# Grease and Charge on One Small Face: An Antibody Against a Phage Head-Tail Joining Protein

Some protein surfaces ask a binder for two opposite things at once. The site here, on a head-tail joining protein from *Stenotrophomonas*, is one of them. A short helix offers acidic side chains and greasy ones almost side by side, and the neighbouring strands mix basic, acidic and oily residues. An antibody that covers this face must bury the greasy parts without stranding the charges.

The binder is an antibody Fv with a heavy chain (HC) and a light chain (LC). Every structure and every ranking below was computed by a model; nothing was measured in a laboratory. Each variant was compared with the incumbent, the best design so far, and replaced it only by ranking better.

Target sequence: MSDADMAFADLHVDLFEVFGRDGTVRRGSADAVPVRVVIEQGVERYGTNGEVVATVTVLSFMSSQWVPSAGDVVAVGAWIKKVEVLDSDDGFVAKAVMYG

Starting design: VH: EVQLQESGPGLVQPSQSLSITCTVSGFSLTSHAIHWVRQSPGKGLEWLGVILSTGETYYNAAFISRLSISKDNSKSQVFFKMNSLQTNDTAIYFCVRLDKKNGGLVYWGQGTLVTVSA VL: DVLMTQTPLSLPVSLGDQASISCRSSQTDELLKSNNDLEWYLQKPGQSPKLLIYKVSNRASGVPDRFSGSGSGTDFTLKISRVEAADLGVYYCFQKYDFQATFGGGTKLEIK

The predicted pose of the binder on its target:
């Protein structure tokens, strides 16, 4: 890992330190593991005409910690949501759309 | 050793802009966020905003229309600018860094008093 | 917007008393009720604020065990089991939510 890659990884850790929430993630019957996530509720998705076609919850994960897959269950205290789909992963931050 | 130091104008007239420079040492702005907090007799502590290591900014919604935070990583400086000052903006202004172990606001500058008076 | 209401605004005590300070969030969002990033700070005159408690109930390094934090949802409490002179000052709660952060209004702990 280059010095630039280490510095870039540190930048993404900073986002999670400031606005992240501690929780757990579980896949299938495996034991839940600790994870720190950034949670955005009410994220609008737009159609080709600029109209809102959906409002979703998006969770961001540090890719070094966890890359979400459909069916993963995330808990932040009593707040519990299931991953619907992996939205993006740039190698540092993985974003998932959550079921309502 | 982690240090932060604010440098500001002291006295500002109403309707003018406030500029404060936070100079940091003992860590890099490319790996740490800098928060801004002020303290006034009327409202106590108020969180004003943050600039992340990436340069992304988040502001207290009450201040977003008149607040701008920027930085120069190579100079280890963070710049705080607030427009349209009023007398109730009189306060001690702090730049602050988190402790990565606990996530709390642990490393504070000494603060700089800004007085808004005609 | 999250409003953090602290009660009481002023808490007069005798040394050795137990003190209890309350912090309540105005938000009813279910995610906020699961928030575990609530912090407590003490500011003594002429000093910067000092972290006492992070993540609701964890004492920061060097903080005596007579300080304890508790709570969940929208209601949080800081307790001091035996107040000492060094504990006098203004206490603030602090919470981050939805890319905002908010201090409570403060509680002054002072001698009767």
């Amino acid at each position: 890992m280059s010095d630039a890659d280490m510095a870039f990884a540190d930048l993404h850790v900073d986002l999670f330190e400031v606005f992240g929430r501690d929780g757990t993630v579980r896949r299938g019957s495996a034991d839940a593991v600790p994870v720190r996530v950034v949670i955005e509720q009410g994220v609008e998705r737009y159609g080709t005409n600029g109209e809102v076609v959906a409002t979703v919850t998006v969770l961001s994960f540090m890719s070094s910690q966890w890359v979400p897959s459909a069916g993963d269950v995330v808990a932040v205290g009593a707040w519990i949501k299931k991953v619907e789909v992996l939205d993006s992963d740039d190698g540092f931050v993985a974003k998932a759309v959550m079921y309502g | 050793e982690v240090q932060l130091q604010e440098s500001g104008p002291g006295l500002v007239q109403p309707s003018q802009s406030l500029s404060i420079t936070c100079t940091v040492s003992g860590f890099s702005l490319t790996s740490h966020a800098i928060h801004w907090v002020r303290q006034s007799p009327g409202k106590g502590l108020e969180w004003l905003g943050v600039i992340l290591s990436t340069g992304e900014t988040y502001y207290n919604a009450a201040f977003i229309s008149r607040l701008s935070i920027s930085k120069d990583n190579s100079k280890s400086q963070v710049f705080f600018k607030m427009n349209s000052l009023q007398t109730n903006d009189t306060a001690i202004y702090f730049c602050v860094r988190l402790d990565k172990k606990n996530g709390g606001l642990v490393y504070w500058g000494q603060g700089t008093l800004v007085t808004v008076s005609a | 917007d999250v409003l953090m209401t602290q009660t009481p605004l002023s808490l007069p005590v005798s040394l050795g008393d137990q003190a209890s300070i309350s912090c309540r969030s105005s938000q009813t969002d279910e995610l906020l009720k699961s928030n575990n990033d609530l912090e407590w700070y003490l500011q003594k005159p002429g000093q910067s604020p000092k972290l006492l408690i992070y993540k609701v109930s964890n004492r920061a390094s060097g903080v005596p065990d007579r300080f304890s934090g508790s709570g969940s949802g929208t209601d949080f409490t800081l307790k001091i089991s035996r107040v000492e002179a060094a504990d006098l000052g203004v206490y603030y709660c602090f919470q981050k939510y939805d890319f905002q952060a908010t201090f409570g209004g403060g509680t002054k702990l002072e001698i009767k």

Numbering runs sequentially along each chain, so it won't match standard antibody schemes. Residues tagged HC or LC belong to the binder; untagged ones belong to the target.

In the starting model, HC Lys100 paired with Glu17, HC Ser53 hydrogen-bonded Asp14, and LC Phe99 lay against Phe19, Val38 and Glu40.

## The third loops, around Phe19

The first variant carried three mutations: histidine in place of HC Gly103, glycine in place of LC Asp98, and leucine in place of LC Phe99. It ranked better and became the incumbent. HC Gly103 had made no steady contact, whereas His103 rested on Glu17 and Arg36 and hydrogen-bonded Arg36. LC Leu99 kept Phe19 and Glu40 but gave up Val38, and LC Gly98 made only slight contact. The new histidine contacts may have helped, though the three mutations can't be separated.

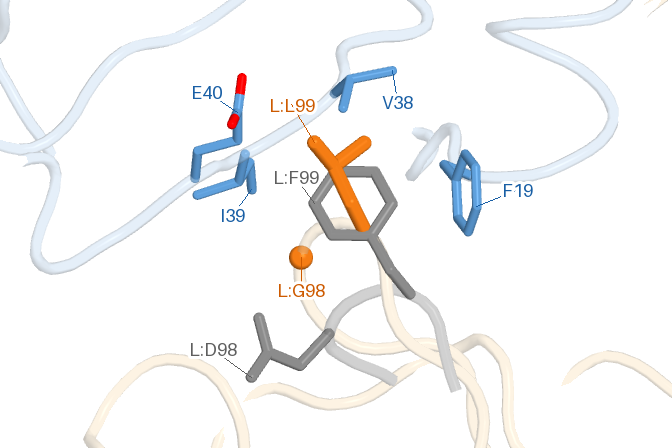
Leucine in place of LC Phe99 and glycine in place of LC Asp98, near Phe19, Val38, Ile39 and Glu40, with old side chains in gray, new ones in orange and target residues in blue. Throughout, dashed lines are the polar contacts of just the one model drawn; the text follows the consensus of the predictions, so the two can differ.

Next came a single mutation, arginine in place of LC Leu99. This variant ranked worse, so the leucine stayed. Arg99 still lay against Phe19 and Glu40 and even gained a salt bridge with Glu40. Nearby, however, HC Trp47 lost its contact with Phe19 and HC Tyr58 its contact with Leu15. A likely reason is that a charged group sits poorly beside greasy Phe19, and that one salt bridge didn't repay the cost.

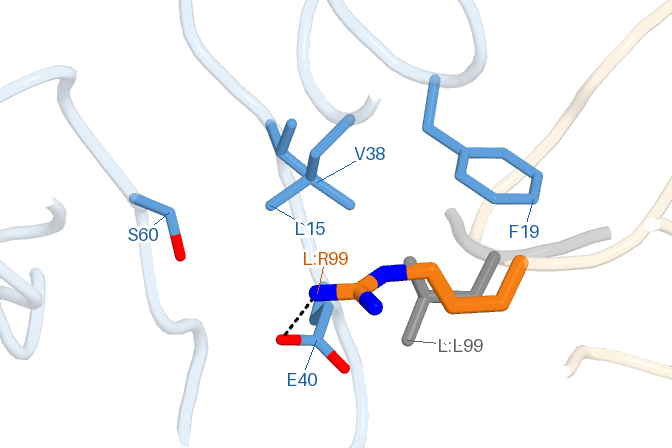
Arginine in place of LC Leu99, with Phe19, Glu40 and Val38 nearby.

## The heavy chain's second loop, over Leu15 and Val18

Another variant combined histidine in place of HC Leu52, threonine in place of LC Asn36 and tyrosine in place of LC Lys55. It ranked far worse and was dropped. In the incumbent, HC Leu52 covered Leu15 and Val18, LC Asn36 hydrogen-bonded Arg21, and LC Lys55 formed a salt bridge with Asp22. The model couldn't place the new complex with confidence, so there are no new contacts to read and no single mutation to blame.

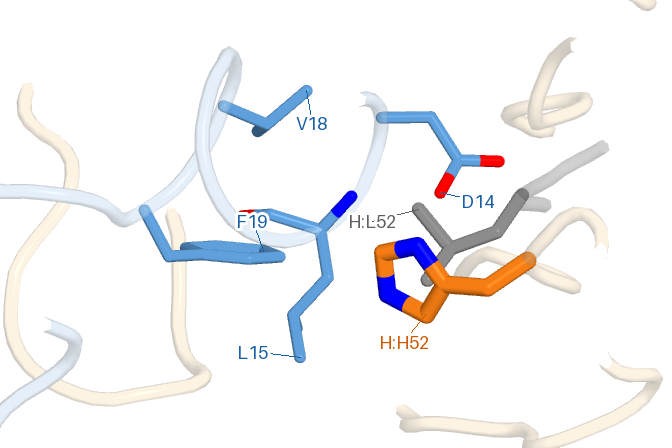
Histidine in place of HC Leu52, beside Leu15, Val18, Asp14 and Phe19.

## The light chain's first loop, against Trp79

Three mutations followed together: threonine in place of HC Glu56, threonine in place of HC Asn102, and alanine in place of LC Ser34. The variant ranked better and became the incumbent. Neither heavy-chain position had a steady contact before or after. LC Ser34 had hydrogen-bonded the backbone of Trp79 through its side chain; Ala34 gave that up, sat against Val76 and Trp79, and kept its own backbone's hydrogen bond to Arg21. Next door, LC Lys33 gained a backbone-to-backbone hydrogen bond with Ala78. A small, nonpolar side chain plausibly suits this spot, but the heavy-chain mutations may also have contributed.

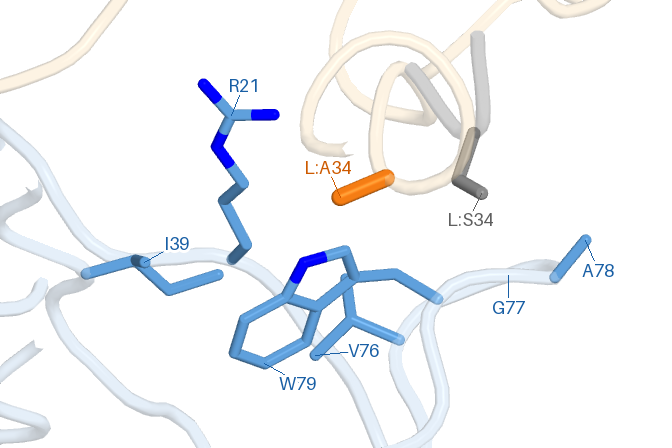
Alanine in place of LC Ser34, close to Arg21, Val76, Ala78 and Trp79.

The next variant put glycine in place of HC Ser53, isoleucine in place of LC Leu31 and glycine in place of LC Ala34. It ranked worse, leaving the incumbent unchanged. HC Ser53 had used its side chain to hydrogen-bond Asp14 and the backbone of Leu11; Gly53 kept only its backbone bond to Asp14. LC Leu31 had spanned Ile39, Gln41 and Trp79, but Ile31 made only glancing contact with Gln41. LC Gly34 lost the backbone bond to Arg21 and most of its packing. Losing side-chain contacts at all three positions is a reasonable explanation.

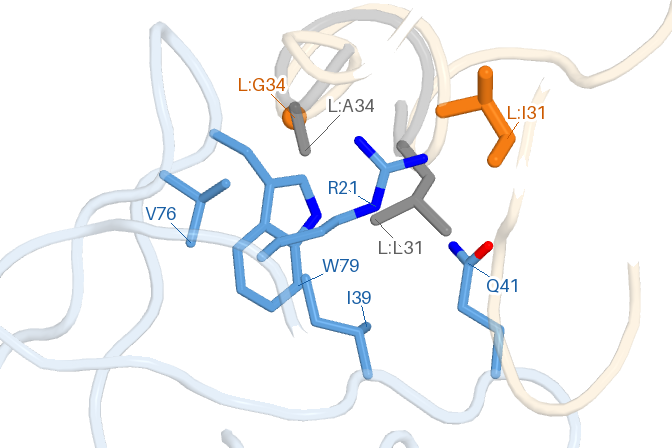
Isoleucine in place of LC Leu31 and glycine in place of LC Ala34, near Ile39, Gln41, Val76 and Trp79.

HC Ser53 was mutated again, this time to isoleucine, alongside tryptophan in place of LC Lys33 and valine in place of LC Gln100. This variant ranked far worse and was not kept. HC Ile53 touched Leu11 and Asp14 and preserved the backbone bond, but not the serine's side-chain hydrogen bonds. LC Trp33 reached Arg21, Ile39 and Trp79 while losing the backbone pairing with Ala78. LC position 100 only grazed Phe19 either way. The lost hydrogen bonds, which greasy side chains couldn't replace, may be part of the answer.

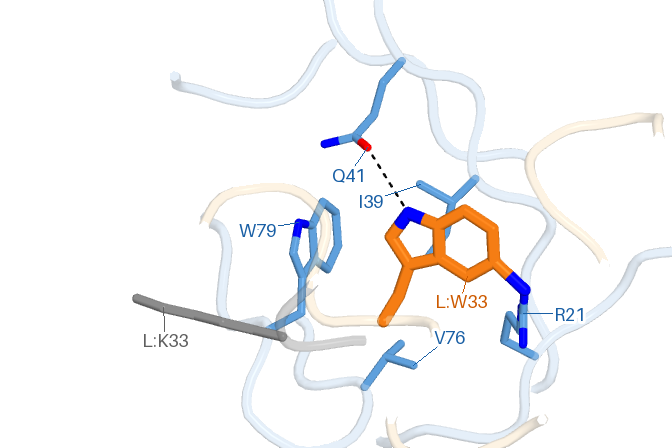
Tryptophan in place of LC Lys33, with the old binder laid onto the new pose near Arg21, Ile39 and Trp79.

One mutation was then tried alone: tyrosine in place of LC Asn36. It ranked worse, and the asparagine remained. The side chain of LC Asn36 had hydrogen-bonded the backbone of Asp22, while Tyr36 merely brushed Arg21. LC Ala34 and LC Asn35 both lost their hydrogen bonds to Arg21 as well. The much larger aromatic ring probably disturbed this polar stretch of the loop.

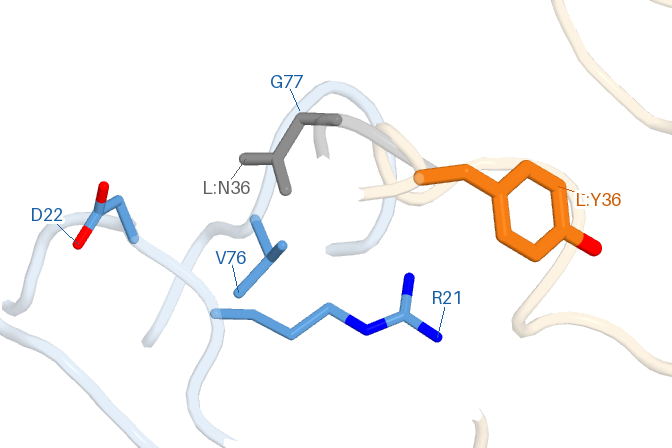
Tyrosine in place of LC Asn36, close to Arg21 and Asp22.

Another lone mutation placed alanine at LC Leu32. The variant ranked better, making it the new incumbent. Position 32 had no steady contact with the target before or after, so any benefit must be indirect. The one visible gain was a hydrogen bond from LC Asp29 to Gln41. Trimming a bulky side chain may have let the loop settle differently, but the contacts don't establish that.

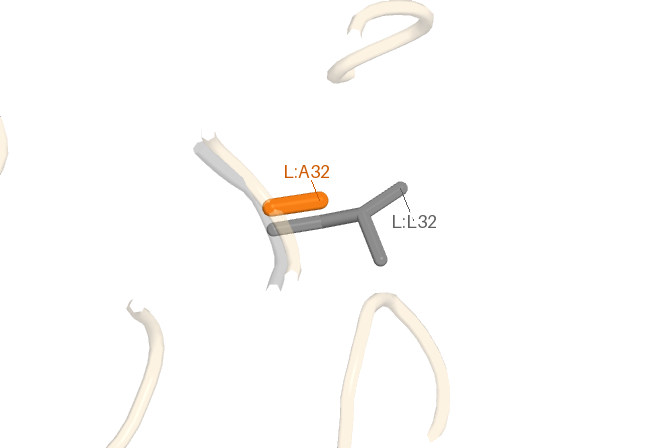
Alanine in place of LC Leu32, where no target residue is close enough to be drawn.

The next set comprised histidine in place of HC Tyr58, glutamate in place of LC Asp29 and leucine in place of LC Ala34. Ranked far worse, it left the incumbent in place. HC His58 still met Phe19 but lost Leu15, and LC Glu29 lost the hydrogen bond to Gln41. LC Leu34 kept its neighbours and added Ile39, yet LC Leu31 came away from both Ile39 and Trp79. A new salt bridge between LC Asp37 and Arg21 evidently wasn't enough. The larger side chain at position 34 may have crowded out LC Leu31.

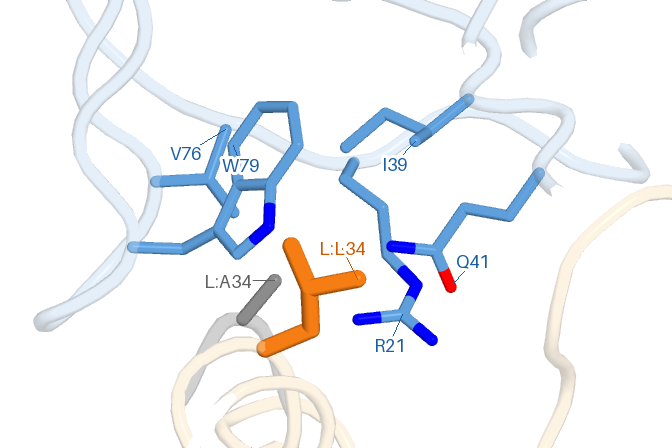
Leucine in place of LC Ala34, among Arg21, Ile39, Val76 and Trp79.

## The heavy-chain edge and the Glu17 pairing

Aspartate in place of HC Thr30 was tested by itself. It ranked about the same, so the incumbent stood. Both side chains made only slight contact with Leu11, and the one change elsewhere was that HC Leu52 now touched Asp14. With so little contact at this edge, there was probably little to win or lose.

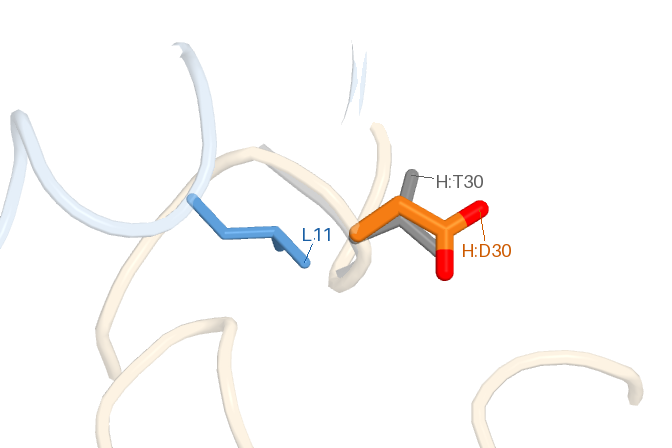
Aspartate in place of HC Thr30, beside Leu11.

A further variant joined phenylalanine in place of HC His32, leucine in place of HC Lys100 and lysine in place of LC Gly98. The result ranked worse and was set aside. HC Leu100 still rested on Glu17, but the salt bridge was gone, since leucine has no charge to offer. HC Phe32 grazed Asp14 just as the histidine had, and LC Lys98 lost its predecessor's slight contacts. HC His103 did gain a hydrogen bond to Glu17. The missing charge pair is a plausible cause, not an isolated one.

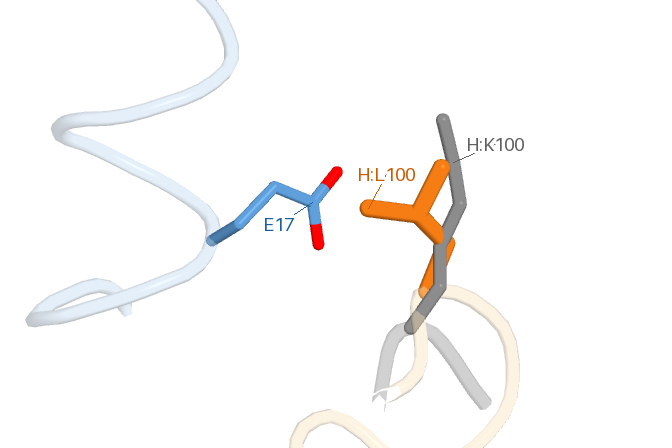
Leucine in place of HC Lys100, facing Glu17.

## Back to the light chain, between Arg21 and Gln41

Alanine in place of LC Asp29, glycine in place of LC Leu31 and asparagine in place of LC Ala34 came as a group. They ranked about the same as the incumbent, which was retained. LC Ala29 lost the hydrogen bond to Gln41, and LC Gly31 kept only a trace of contact there. In exchange, the side chain of LC Asn34 hydrogen-bonded Arg21 and touched Ile39, and LC Gly98 gained a backbone pairing with Ile39. These gains and losses may have roughly cancelled.

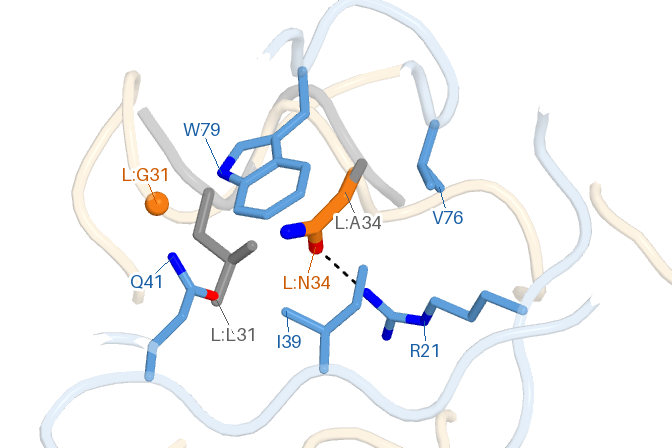
Asparagine in place of LC Ala34 and glycine in place of LC Leu31, near Arg21, Ile39, Gln41 and Trp79.

Then came glycine in place of LC Asp29, leucine in place of LC Asp37 and isoleucine in place of LC Tyr97. This variant ranked worse and went no further. LC Asp29 and LC Tyr97 had both hydrogen-bonded Gln41, and neither replacement could do so through its side chain. LC Leu37 settled on Arg21, but LC Glu30 lost its salt bridge with Lys81 and LC Asn35 its bond to Arg21. The loss of polar contacts probably outweighed the added packing.

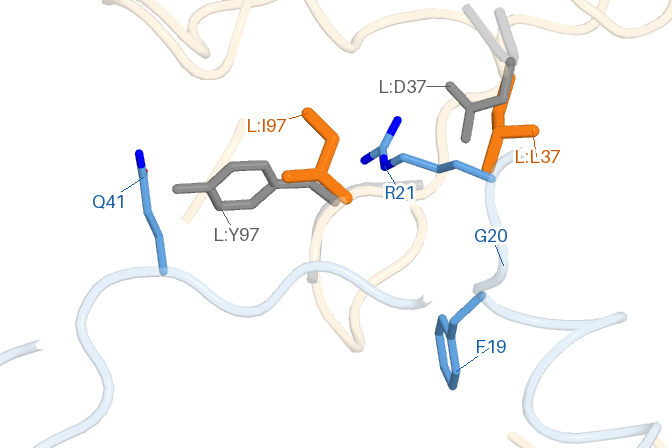
Leucine in place of LC Asp37 and isoleucine in place of LC Tyr97, near Arg21 and Gln41.

HC Leu52 came up again, now replaced by lysine, with asparagine in place of LC Glu30 and arginine in place of LC Tyr97. The variant ranked far worse, and the incumbent held. These positions had supplied the cover over Leu15 and Val18, the salt bridge with Lys81 and a hydrogen bond to Gln41. No trustworthy placement emerged for the new complex, so the contacts can't say which loss mattered.

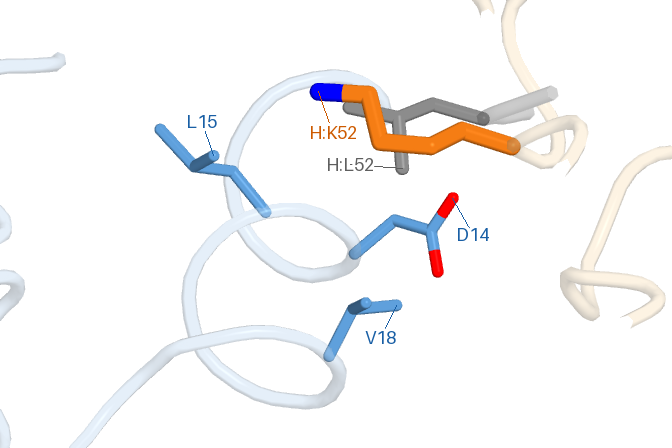
Lysine in place of HC Leu52, beside Leu15, Val18 and Asp14.

A gentler-looking set used glutamine in place of LC Leu31, histidine in place of LC Tyr97 and tryptophan in place of LC Gln100. It ranked about the same and did not displace the incumbent. LC Gln31 kept Gln41 but left Ile39 and Trp79, LC His97 only skimmed Arg21, and LC Trp100 grazed Phe19 much as before. LC Asp37 gained a salt bridge with Arg21, which may have offset some of the losses.

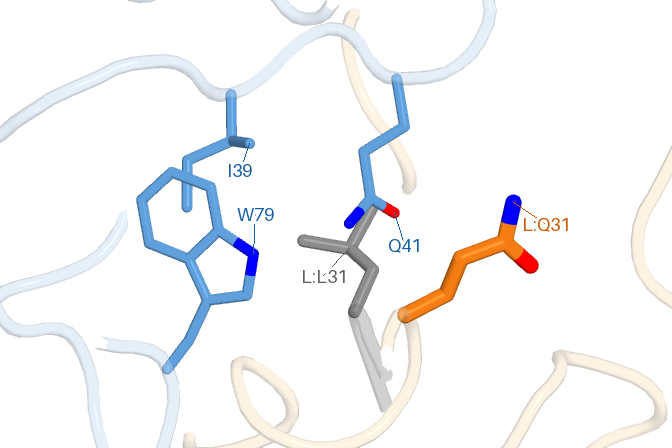
Glutamine in place of LC Leu31, with Gln41, Ile39 and Trp79.

Next, asparagine replaced HC Leu52, glycine replaced LC Glu30 and leucine replaced LC Ala34. This combination ranked far worse and was rejected. Once more the model gave no reliable arrangement, so the new contacts are unknown. What the incumbent had there was greasy cover over Leu15 and Val18, a charge pair with Lys81 and a small residue against Trp79.

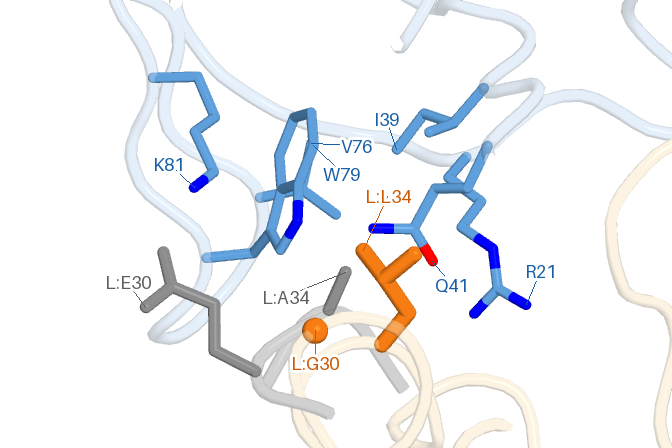
Leucine in place of LC Ala34 and glycine in place of LC Glu30, near Val76, Trp79 and Lys81.

## Around Arg36, Val18 and Phe19

Leucine in place of HC His103, asparagine in place of LC Asp37 and arginine in place of LC Lys96 were tried together. The variant ranked worse, so none was adopted. HC Leu103 stayed on Glu17 but lost Arg36, including the hydrogen bond that leucine's side chain cannot make. LC Arg96 still hydrogen-bonded the backbone of Val18, yet lost its packing there and its own backbone's bond to Arg21. LC Asn37 gained a bond to the backbone of Gly20. The lost polar contacts are a likely factor, with the blame shared.

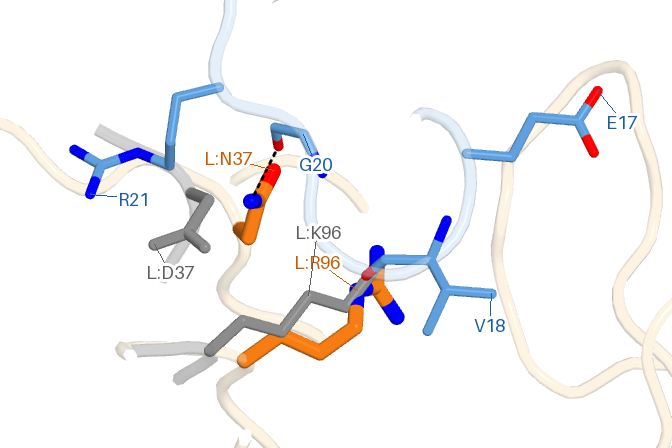
Arginine in place of LC Lys96 and asparagine in place of LC Asp37, near Val18, Gly20 and Arg21.

Finally, arginine replaced HC Tyr58, valine replaced LC Ala34 and phenylalanine, the starting residue, returned in place of LC Leu99. The variant ranked far worse. HC Arg58 kept Phe19 but lost Leu15. LC Val34 exchanged Val76 for Ile39, while LC Leu31 lost Ile39. LC Phe99 regained Val38, so contact there was not lacking. Bulk at position 34 and charge at position 58 are both suspects.

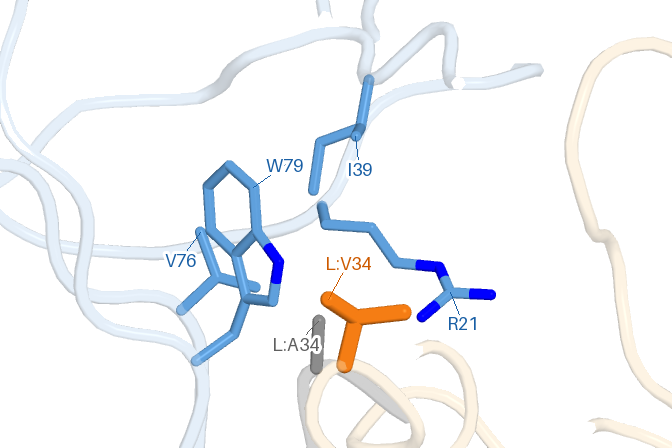
Valine in place of LC Ala34, near Arg21, Ile39, Val76 and Trp79.

The best design was therefore the one that took in alanine at LC position 32, on top of the two earlier sets that ranked better. It was predicted to rank far better than the start, with a confidently modelled interface.

Final design: VH: EVQLQESGPGLVQPSQSLSITCTVSGFSLTSHAIHWVRQSPGKGLEWLGVILSTGTTYYNAAFISRLSISKDNSKSQVFFKMNSLQTNDTAIYFCVRLDKKTHGLVYWGQGTLVTVSA VL: DVLMTQTPLSLPVSLGDQASISCRSSQTDELAKANNDLEWYLQKPGQSPKLLIYKVSNRASGVPDRFSGSGSGTDFTLKISRVEAADLGVYYCFQKYGLQATFGGGTKLEIK

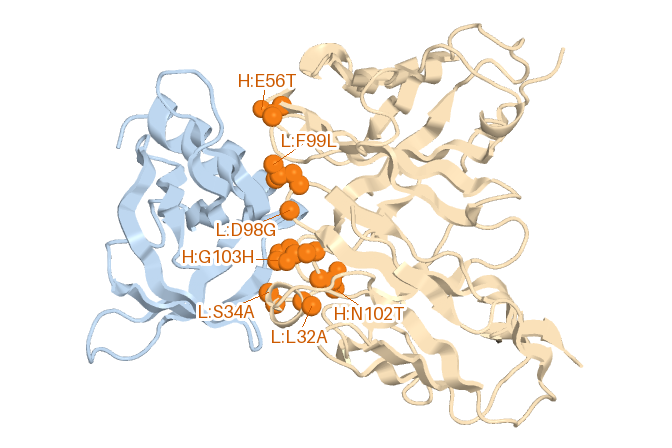
The whole final complex, with the target in pale blue, the binder in pale orange and the side chains that differ from the start as orange spheres.

## What this target wants from a binder

The predictions favor a greasy heavy-chain centre. Keep leucine at HC position 52, over Leu15 and Val18: histidine, lysine and asparagine all ranked far worse, though always with companion mutations. Tyrosine at HC position 58 also looks worth keeping, since histidine and arginine each lost Leu15, again in mixed variants.

Around that centre, match the polar groups. Serine at HC position 53 serves Asp14 and Leu11, lysine at HC position 100 pairs with Glu17, and histidine at HC position 103 reaches Arg36. Replacements that dropped those bonds ranked lower, but never in isolation.

On the light chain, the clearest evidence comes from mutations tested alone: asparagine beats tyrosine at position 36, leucine beats arginine at position 99, and alanine beats leucine at position 32. Position 34 seems to want something small. Alanine did well and asparagine held level within a group, whereas glycine, valine and leucine all accompanied poorer rankings. Positions 29 and 31 look more forgiving, as some of their contacts could be lost without a change in rank when other mutations came along.

Above all, avoid judging a mutation by one new contact. An added salt bridge or a larger greasy surface did not guarantee a better predicted rank when neighbouring contacts gave way.